Biochemist: The target is a response regulator from Bacteroidota, with this sequence: MKKVKILLVDDDTTYLFITKKILEQQQNVEQINTFMNGLEALTYLKEHSKEENNLPNILFLDLFMPIMDGWEFLDEFKEVKSNHLNKITIYICTSSISPHDVERAKNISSVSGYIIKPISKIKLVDILNQYIN

The starting binder is a nanobody: AVQLQASGGGFVQPGGSLRLSCAASGFSLSNNDMGWFRQAPGKEREFVSYINANGGTTYYADSVKGRFTISRDNSKNTVYLQMNSLRAEDTATYYCAKRVLLVDDFREEYFAYWGQGTQVTVSS

Computed backbone of the complex, before any changes:
Amino acid sequence: MKKVKILLVDDDTTYLFITKKILEQQQNVEQINTFMNGLEALTYLKEHSKEENNLPNILFLDLFMPIMDGWEFLDEFKEVKSNHLNKITIYICTSSISPHDVERAKNISSVSGYIIKPISKIKLVDILNQYIN
Amino acid sequence: AVQLQASGGGFVQPGGSLRLSCAASGFSLSNNDMGWFRQAPGKEREFVSYINANGGTTYYADSVKGRFTISRDNSKNTVYLQMNSLRAEDTATYYCAKRVLLVDDFREEYFAYWGQGTQVTVSS
Repeated sequence: MKKVKILLVDDDTTYLFITKKILEQQQNVEQINTFMNGLEALTYLKEHSKEENNLPNILFLDLFMPIMDGWEFLDEFKEVKSNHLNKITIYICTSSISPHDVERAKNISSVSGYIIKPISKIKLVDILNQYIN
Repeated sequence: AVQLQASGGGFVQPGGSLRLSCAASGFSLSNNDMGWFRQAPGKEREFVSYINANGGTTYYADSVKGRFTISRDNSKNTVYLQMNSLRAEDTATYYCAKRVLLVDDFREEYFAYWGQGTQVTVSS
């Protein structure tokens, strides 16, 4: 069974706690890292950009965060040239239902999907399963 | 730039078959869910079929279920739609698109990177 490494980037500690607990119950989840802003997440990814085994397979990215928000993260992330980072599946996972935010995400090719919080257990399991199989 | 190009359309008699291709340029289809839509003259664009990023999950509109098969080859950056047992009502321009908003249905506003489409005409 393939194991999935997950990165949660969100400043909502309740969301992080609940989502992490759901993911920990899944047999195919190997590792869950969490960061509360885009800068910490970006720094981690840059530090491990040459080491595929230390990188997440899936990144769930909030838009509204202190220090470096989700949009700023995406702008900086696309400038990091790494074959390993390009393999990461990025989902925007946010409370924003703004048509402007959804339209902006449509224009970012590195974004694999836009998910409106709260993310259900069924949706999380669906995402995990399509990644490993 | 980022582009999806649908091709493979044409004229076919009822009961015939066609295979559509959707090639991506400027981005990788890996990690992306994809869909096919179609639009007949004077009608709204309607959902036809969906395939998730690894090809493990597919959905079909009731009107095409059992006749159409969606597939993908990520190494060729391409999605396919095999259309069998074609009927006159399948006549339409067919479009492929990338799914962006992940909700429980497949409305066209949840997809992006629409191209010109490819015409399928089923007529005797």

Where does it sit?

Structural biologist: Against the target's strand residues Y91 and G113 to I116, between the helices carrying K106 and Q130. The nanobody's CDR3 makes backbone hydrogen bonds with target Y114, CDR1 meets T89, and CDR2 meets Q130. Numbering is sequential along each chain, without an antibody scheme. Every structure and effect here comes from a computed prediction of the interface, not a measurement.

Biochemist: How does a design with V100M, L101R and F111I, all in CDR3, look for binding?

Structural biologist: Poor; predicted binding deteriorates, so the starting design stays. M100 touches more of the target but loses its backbone hydrogen bond with Y114. R101 trades leucine's packing against target Y114 and I116 for hydrogen bonds to S112, Y114 and Q130, while I111 settles against target K106. The pose shifts, costing CDR2 some of its contact with Q130. No single mutation can take the blame.

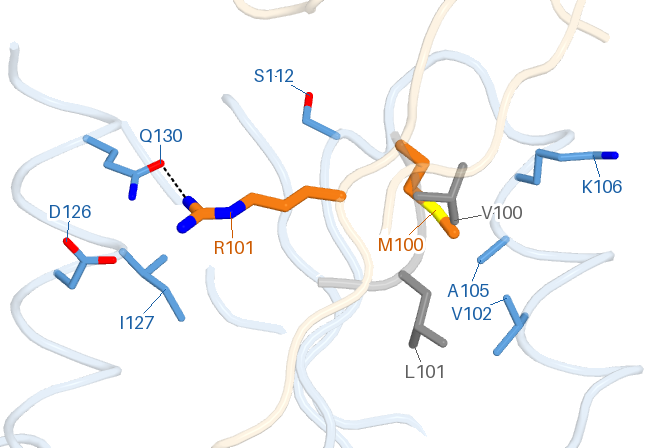
V100M and L101R near target K106, S112 and Q130, with old side chains gray, new ones orange and target residues blue. In every panel, a dashed line is a polar contact in that particular model; the discussion ignores those that don't recur across predictions.

Biochemist: What is the expected outcome of V100M alone?

Structural biologist: Probably unchanged binding, so valine stays. Like valine, methionine rests against target A105 and K106 and bonds to the Y114 backbone. It also reaches G113 and Y114 with its side chain, and binder D104 gains a salt bridge to target K123, but these additions bring no evident benefit.

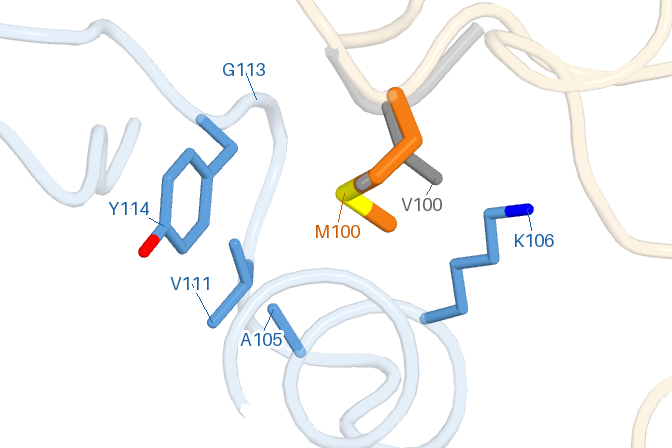
V100M beside target A105, K106, G113 and Y114.

Biochemist: I'm worried N31K in CDR1 might wreck binding. Should I be?

Structural biologist: No, it is predicted to enhance it, making this the best design so far. Asparagine hydrogen-bonds to target T89. Lysine gives up that bond but still lies against T89, keeps the backbone bond to S112, and reaches the backbone of target N86 and I88. Its length probably helps by carrying an amino group to carbonyl oxygens there.

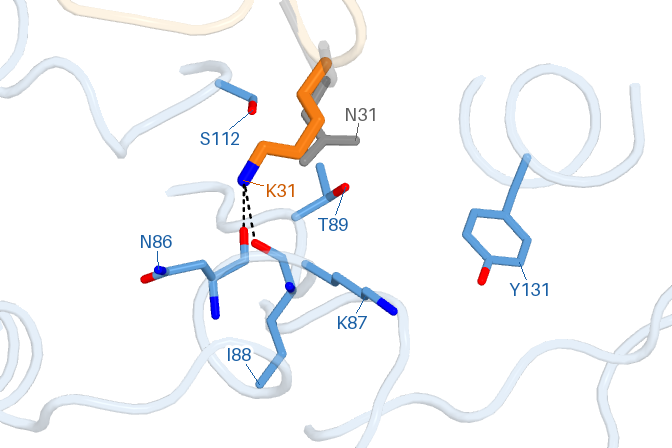
N31K with target N86, I88, T89 and S112.

Biochemist: True or false: added to that design, N52Q in CDR2 would favor binding.

Structural biologist: False; it is predicted to disfavor binding strongly, so N52 stays. Asparagine nestles against target Q130, whereas glutamine only grazes D126 and Q130. Hydrogen bonds from binder A53 to Q130 and from binder Y113 to target S109 also disappear. The amide is the same, so the extra length probably fits badly.

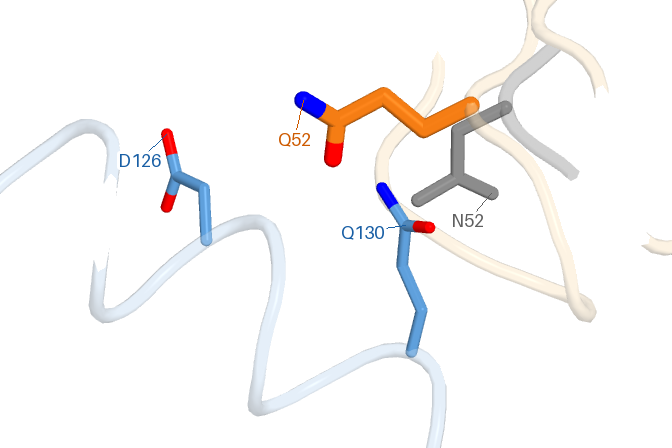
N52Q near target D126 and Q130.

Biochemist: Would you keep or drop E109S in the binder's CDR3?

Structural biologist: Either way; predicted binding hardly shifts, and the design carries on with glutamate. Both residues hydrogen-bond to target K106 through their own backbone, which may be why the side chain matters little. Binder L101 picks up contact with target V102, to no clear advantage.

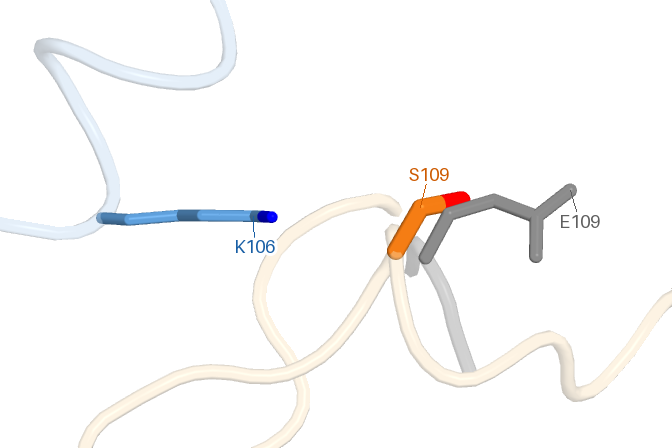
Binder mutation E109S beside target K106.

Biochemist: How do A53T in CDR2 and R99L in CDR3 look together?

Structural biologist: Promising: predicted binding improves, and both join N31K in the best design so far. Threonine keeps alanine's backbone bond to target Q130 and adds a side-chain hydrogen bond and packing there. R99 sits near target K123, another positive charge, while the neutral leucine merely brushes S112. Better contact and less repulsion are both plausible, but their contributions can't be separated.

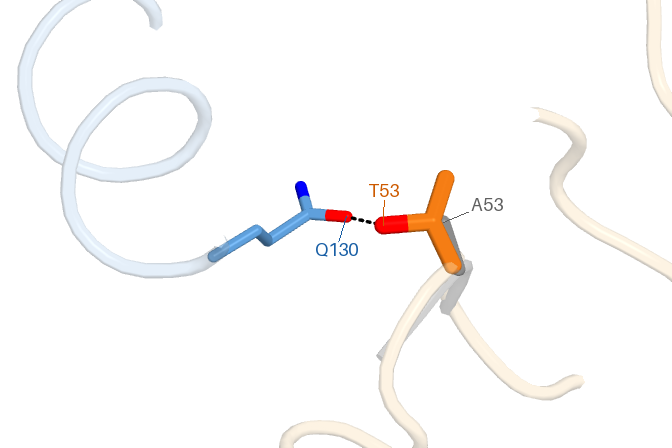
A53T beside target Q130.

Biochemist: What should I expect from L101I?

Structural biologist: Probably diminished binding, so leucine stays. Here it spans target V102, Y114 and I116. Isoleucine loses I116, and neighboring binder V100 loses target A105. The two are similarly hydrophobic, which suggests that branching close to the backbone is the wrong shape for this surface.

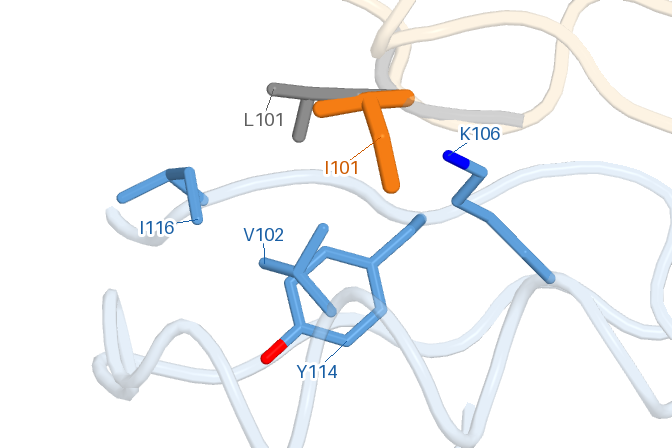
L101I among target V102, Y114 and I116.

Biochemist: Should I worry that V100W might spoil binding?

Structural biologist: Yes, binding is predicted to worsen greatly, and the mutation is dropped. Valine tucks against target A105 and K106 while its backbone pairs with Y114. With tryptophan, the nanobody can't be placed reliably, so there are no new contacts to interpret. The rigid double ring may simply be too bulky.

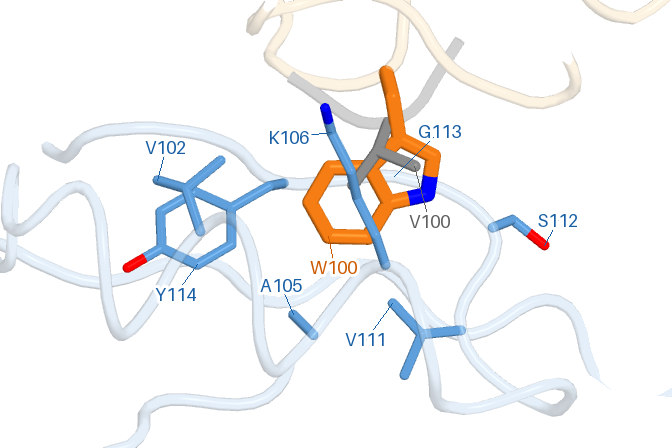
V100W with target A105, K106, G113 and Y114.

Biochemist: True or false: N52D with T53R would improve on the best design so far.

Structural biologist: False; the pair weakens modelled binding and is set aside. D52 leans on target Q130 much as asparagine does. R53 packs and hydrogen-bonds with target Y91 and Q130, but lacks threonine's backbone bond to Q130. That loss might outweigh the gains, though the new charge at binder position 52 could also matter.

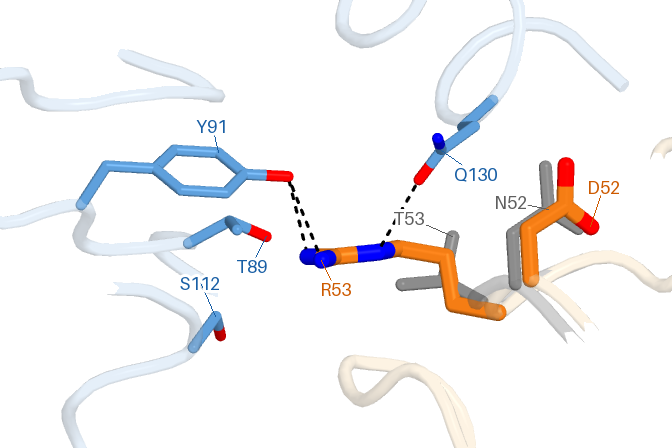
N52D and T53R near target Y91 and Q130.

Biochemist: Would you keep a design with K31N, D33L and V100I?

Structural biologist: Drop it; predicted binding suffers. N31 regains its hydrogen bond to target T89 and still reaches N86, but loses I88. In the same loop, L33 only skims target Q130, as aspartate does. I100 holds on to target K106 and the Y114 backbone but loses A105. Any of the three could contribute.

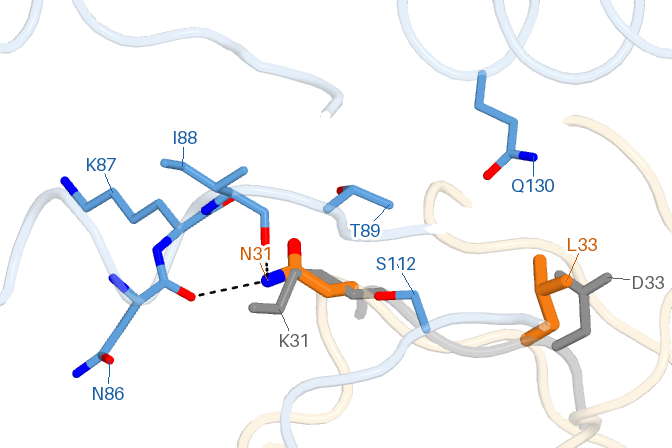
K31N and D33L with target N86, I88, T89 and Q130.

Biochemist: How does V100M look now that K31, T53 and L99 are present?

Structural biologist: Poor; computed binding deteriorates, so the design is set aside. Methionine retains valine's contacts and adds packing against target V111, G113 and Y114, so the contacts don't explain the decline. The same mutation is about neutral in the starting design, so its effect seems to depend on the surrounding sequence.

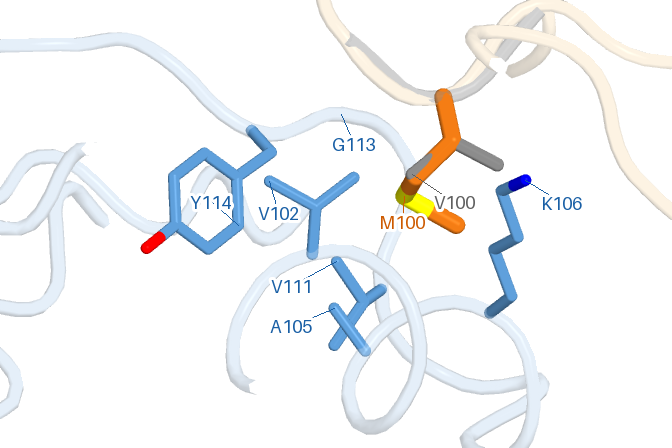
V100M among target A105, K106, V111, G113 and Y114.

Biochemist: What is the expected outcome of combining D33R, N52D and V100M?

Structural biologist: Probably improved binding, and all three enter the best design so far. Where D33 scarcely reaches target Q130, arginine hydrogen-bonds to both Q130 and Y91 and lies against the tyrosine. D52 stays against Q130, M100 again spreads to target V111, G113 and Y114, and binder N54 gains a bond to the target's N133 backbone. Arginine's reach is a tempting explanation, since V100M alone does worse, but D33R isn't isolated and the mutations may cooperate.

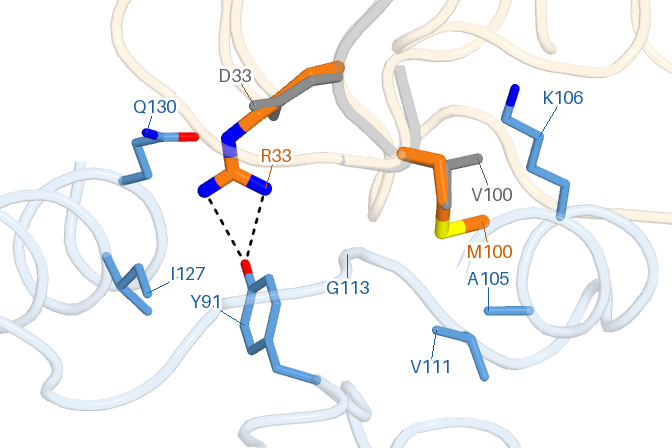
D33R and V100M with target Y91, A105, K106, V111 and Q130.

Biochemist: I'm worried that adding G26K, T53Y and L101I might hurt. Should I be?

Structural biologist: Yes, binding is predicted to worsen sharply, so none is kept. In CDR1, G26 grazes target S109, and lysine finds no lasting partner. Y53 swaps threonine's hydrogen bonds to target Q130 for bonds to the I127 and Y131 backbone. I101 again loses target I116, though it gains V102, and binder M100 stops packing against V111 and Y114. L101I is unfavorable alone in an earlier design, but its share here is unknown.

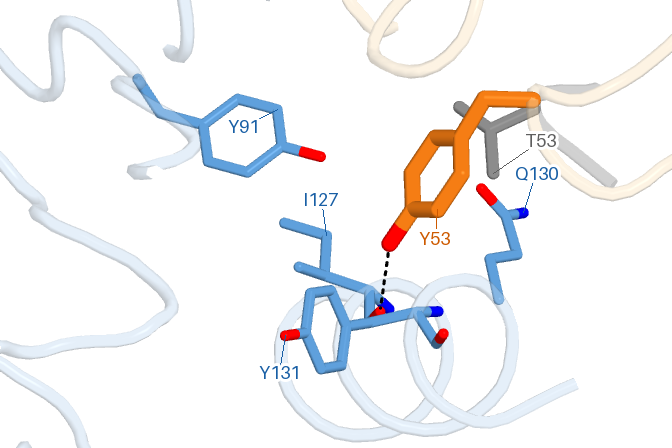
T53Y among target Y91, I127, Q130 and Y131.

Biochemist: True or false: K31N, N32Q and D52N together would favor binding.

Structural biologist: False; predicted binding falls steeply, and the best design so far stands. N31 bonds to target T89 but loses lysine's links to N86, I88 and S112. Q32, like the asparagine before it, makes only glancing contact. N52 slips back from target Q130, while binder T53 loses its backbone bond to Q130 and N54 its bond to N133. Both loops appear to loosen, although N31 and N52 sit well enough in the starting design.

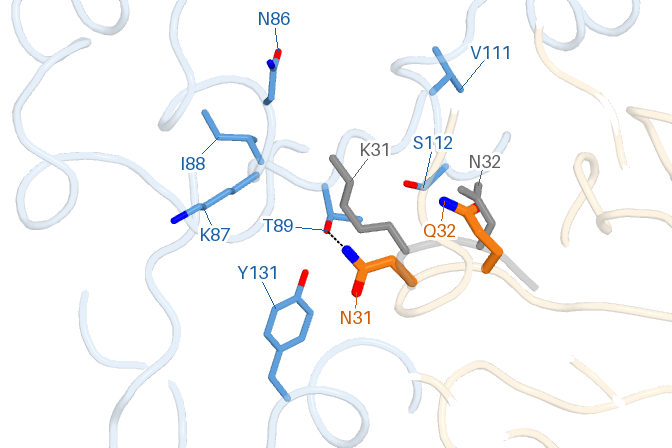
K31N and N32Q near target N86, I88, T89 and S112.

Biochemist: Would you keep or drop R33D with L101M?

Structural biologist: Drop it; modelled binding suffers badly. The short aspartate loses arginine's hydrogen bonds to target Y91 and Q130. Binder N54 also lets go of target N133, and M100 of V111. M101 preserves leucine's contacts with target Y114 and I116 and adds V102, so losing arginine looks the likelier cause, though the pair can't prove it.

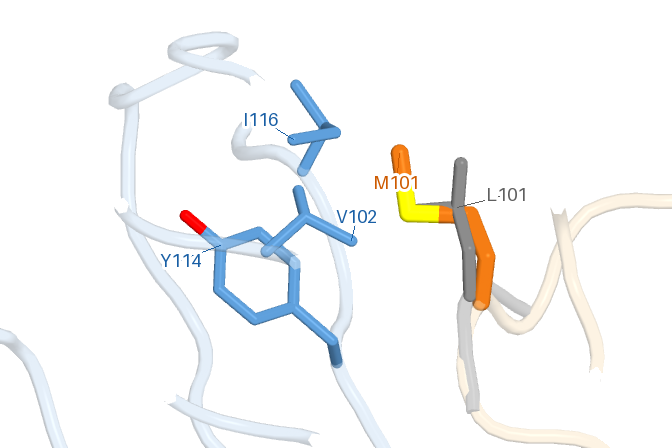
L101M beside target V102, Y114 and I116.

Biochemist: Which design comes out best overall?

Structural biologist: The one carrying N31K, D33R, N52D, A53T, R99L and V100M. It is predicted to bind far better than the start, with a confidently modelled interface. Its sequence is: AVQLQASGGGFVQPGGSLRLSCAASGFSLSKNRMGWFRQAPGKEREFVSYIDTNGGTTYYADSVKGRFTISRDNSKNTVYLQMNSLRAEDTATYYCAKLMLLVDDFREEYFAYWGQGTQVTVSS

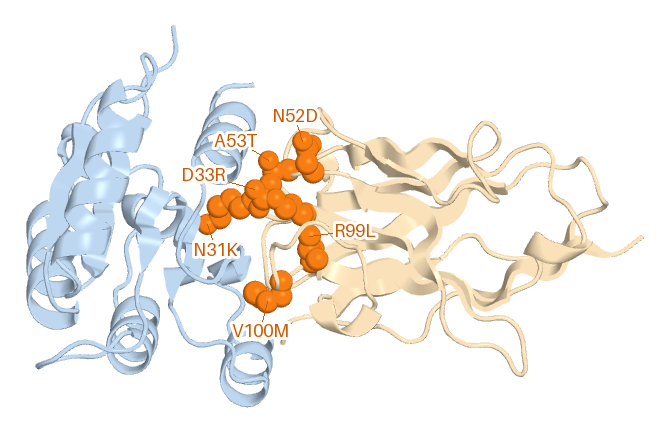
The whole final complex, with the target pale blue, the binder pale orange and side chains that differ from the start as orange spheres.

Biochemist: So what does this target want from a binder?

Structural biologist: The predictions favor a hydrophobic CDR3 stretch at positions 100 to 102, paired with the backbone of target Y114. Position 100 takes valine or, in suitable company, methionine. Leucine at 101 reaches target I116, and leucine at 102 covers Y91, G113 and I115. Further along, binder A112 and Y113 rest against target K106.

Around that core, they favor long hydrogen-bond donors in CDR1: lysine at 31 for the backbone of target N86 and I88, and probably arginine at 33 for Y91 and Q130. In CDR2, compact polar residues, such as aspartate or asparagine at 52 and threonine at 53, suit target Q130.

They argue against tryptophan at 100, isoleucine at 101 and glutamine at 52. Less certainly, because those mutations come with others, they discourage bulky residues at 53 and a positive charge at 99, next to target K123.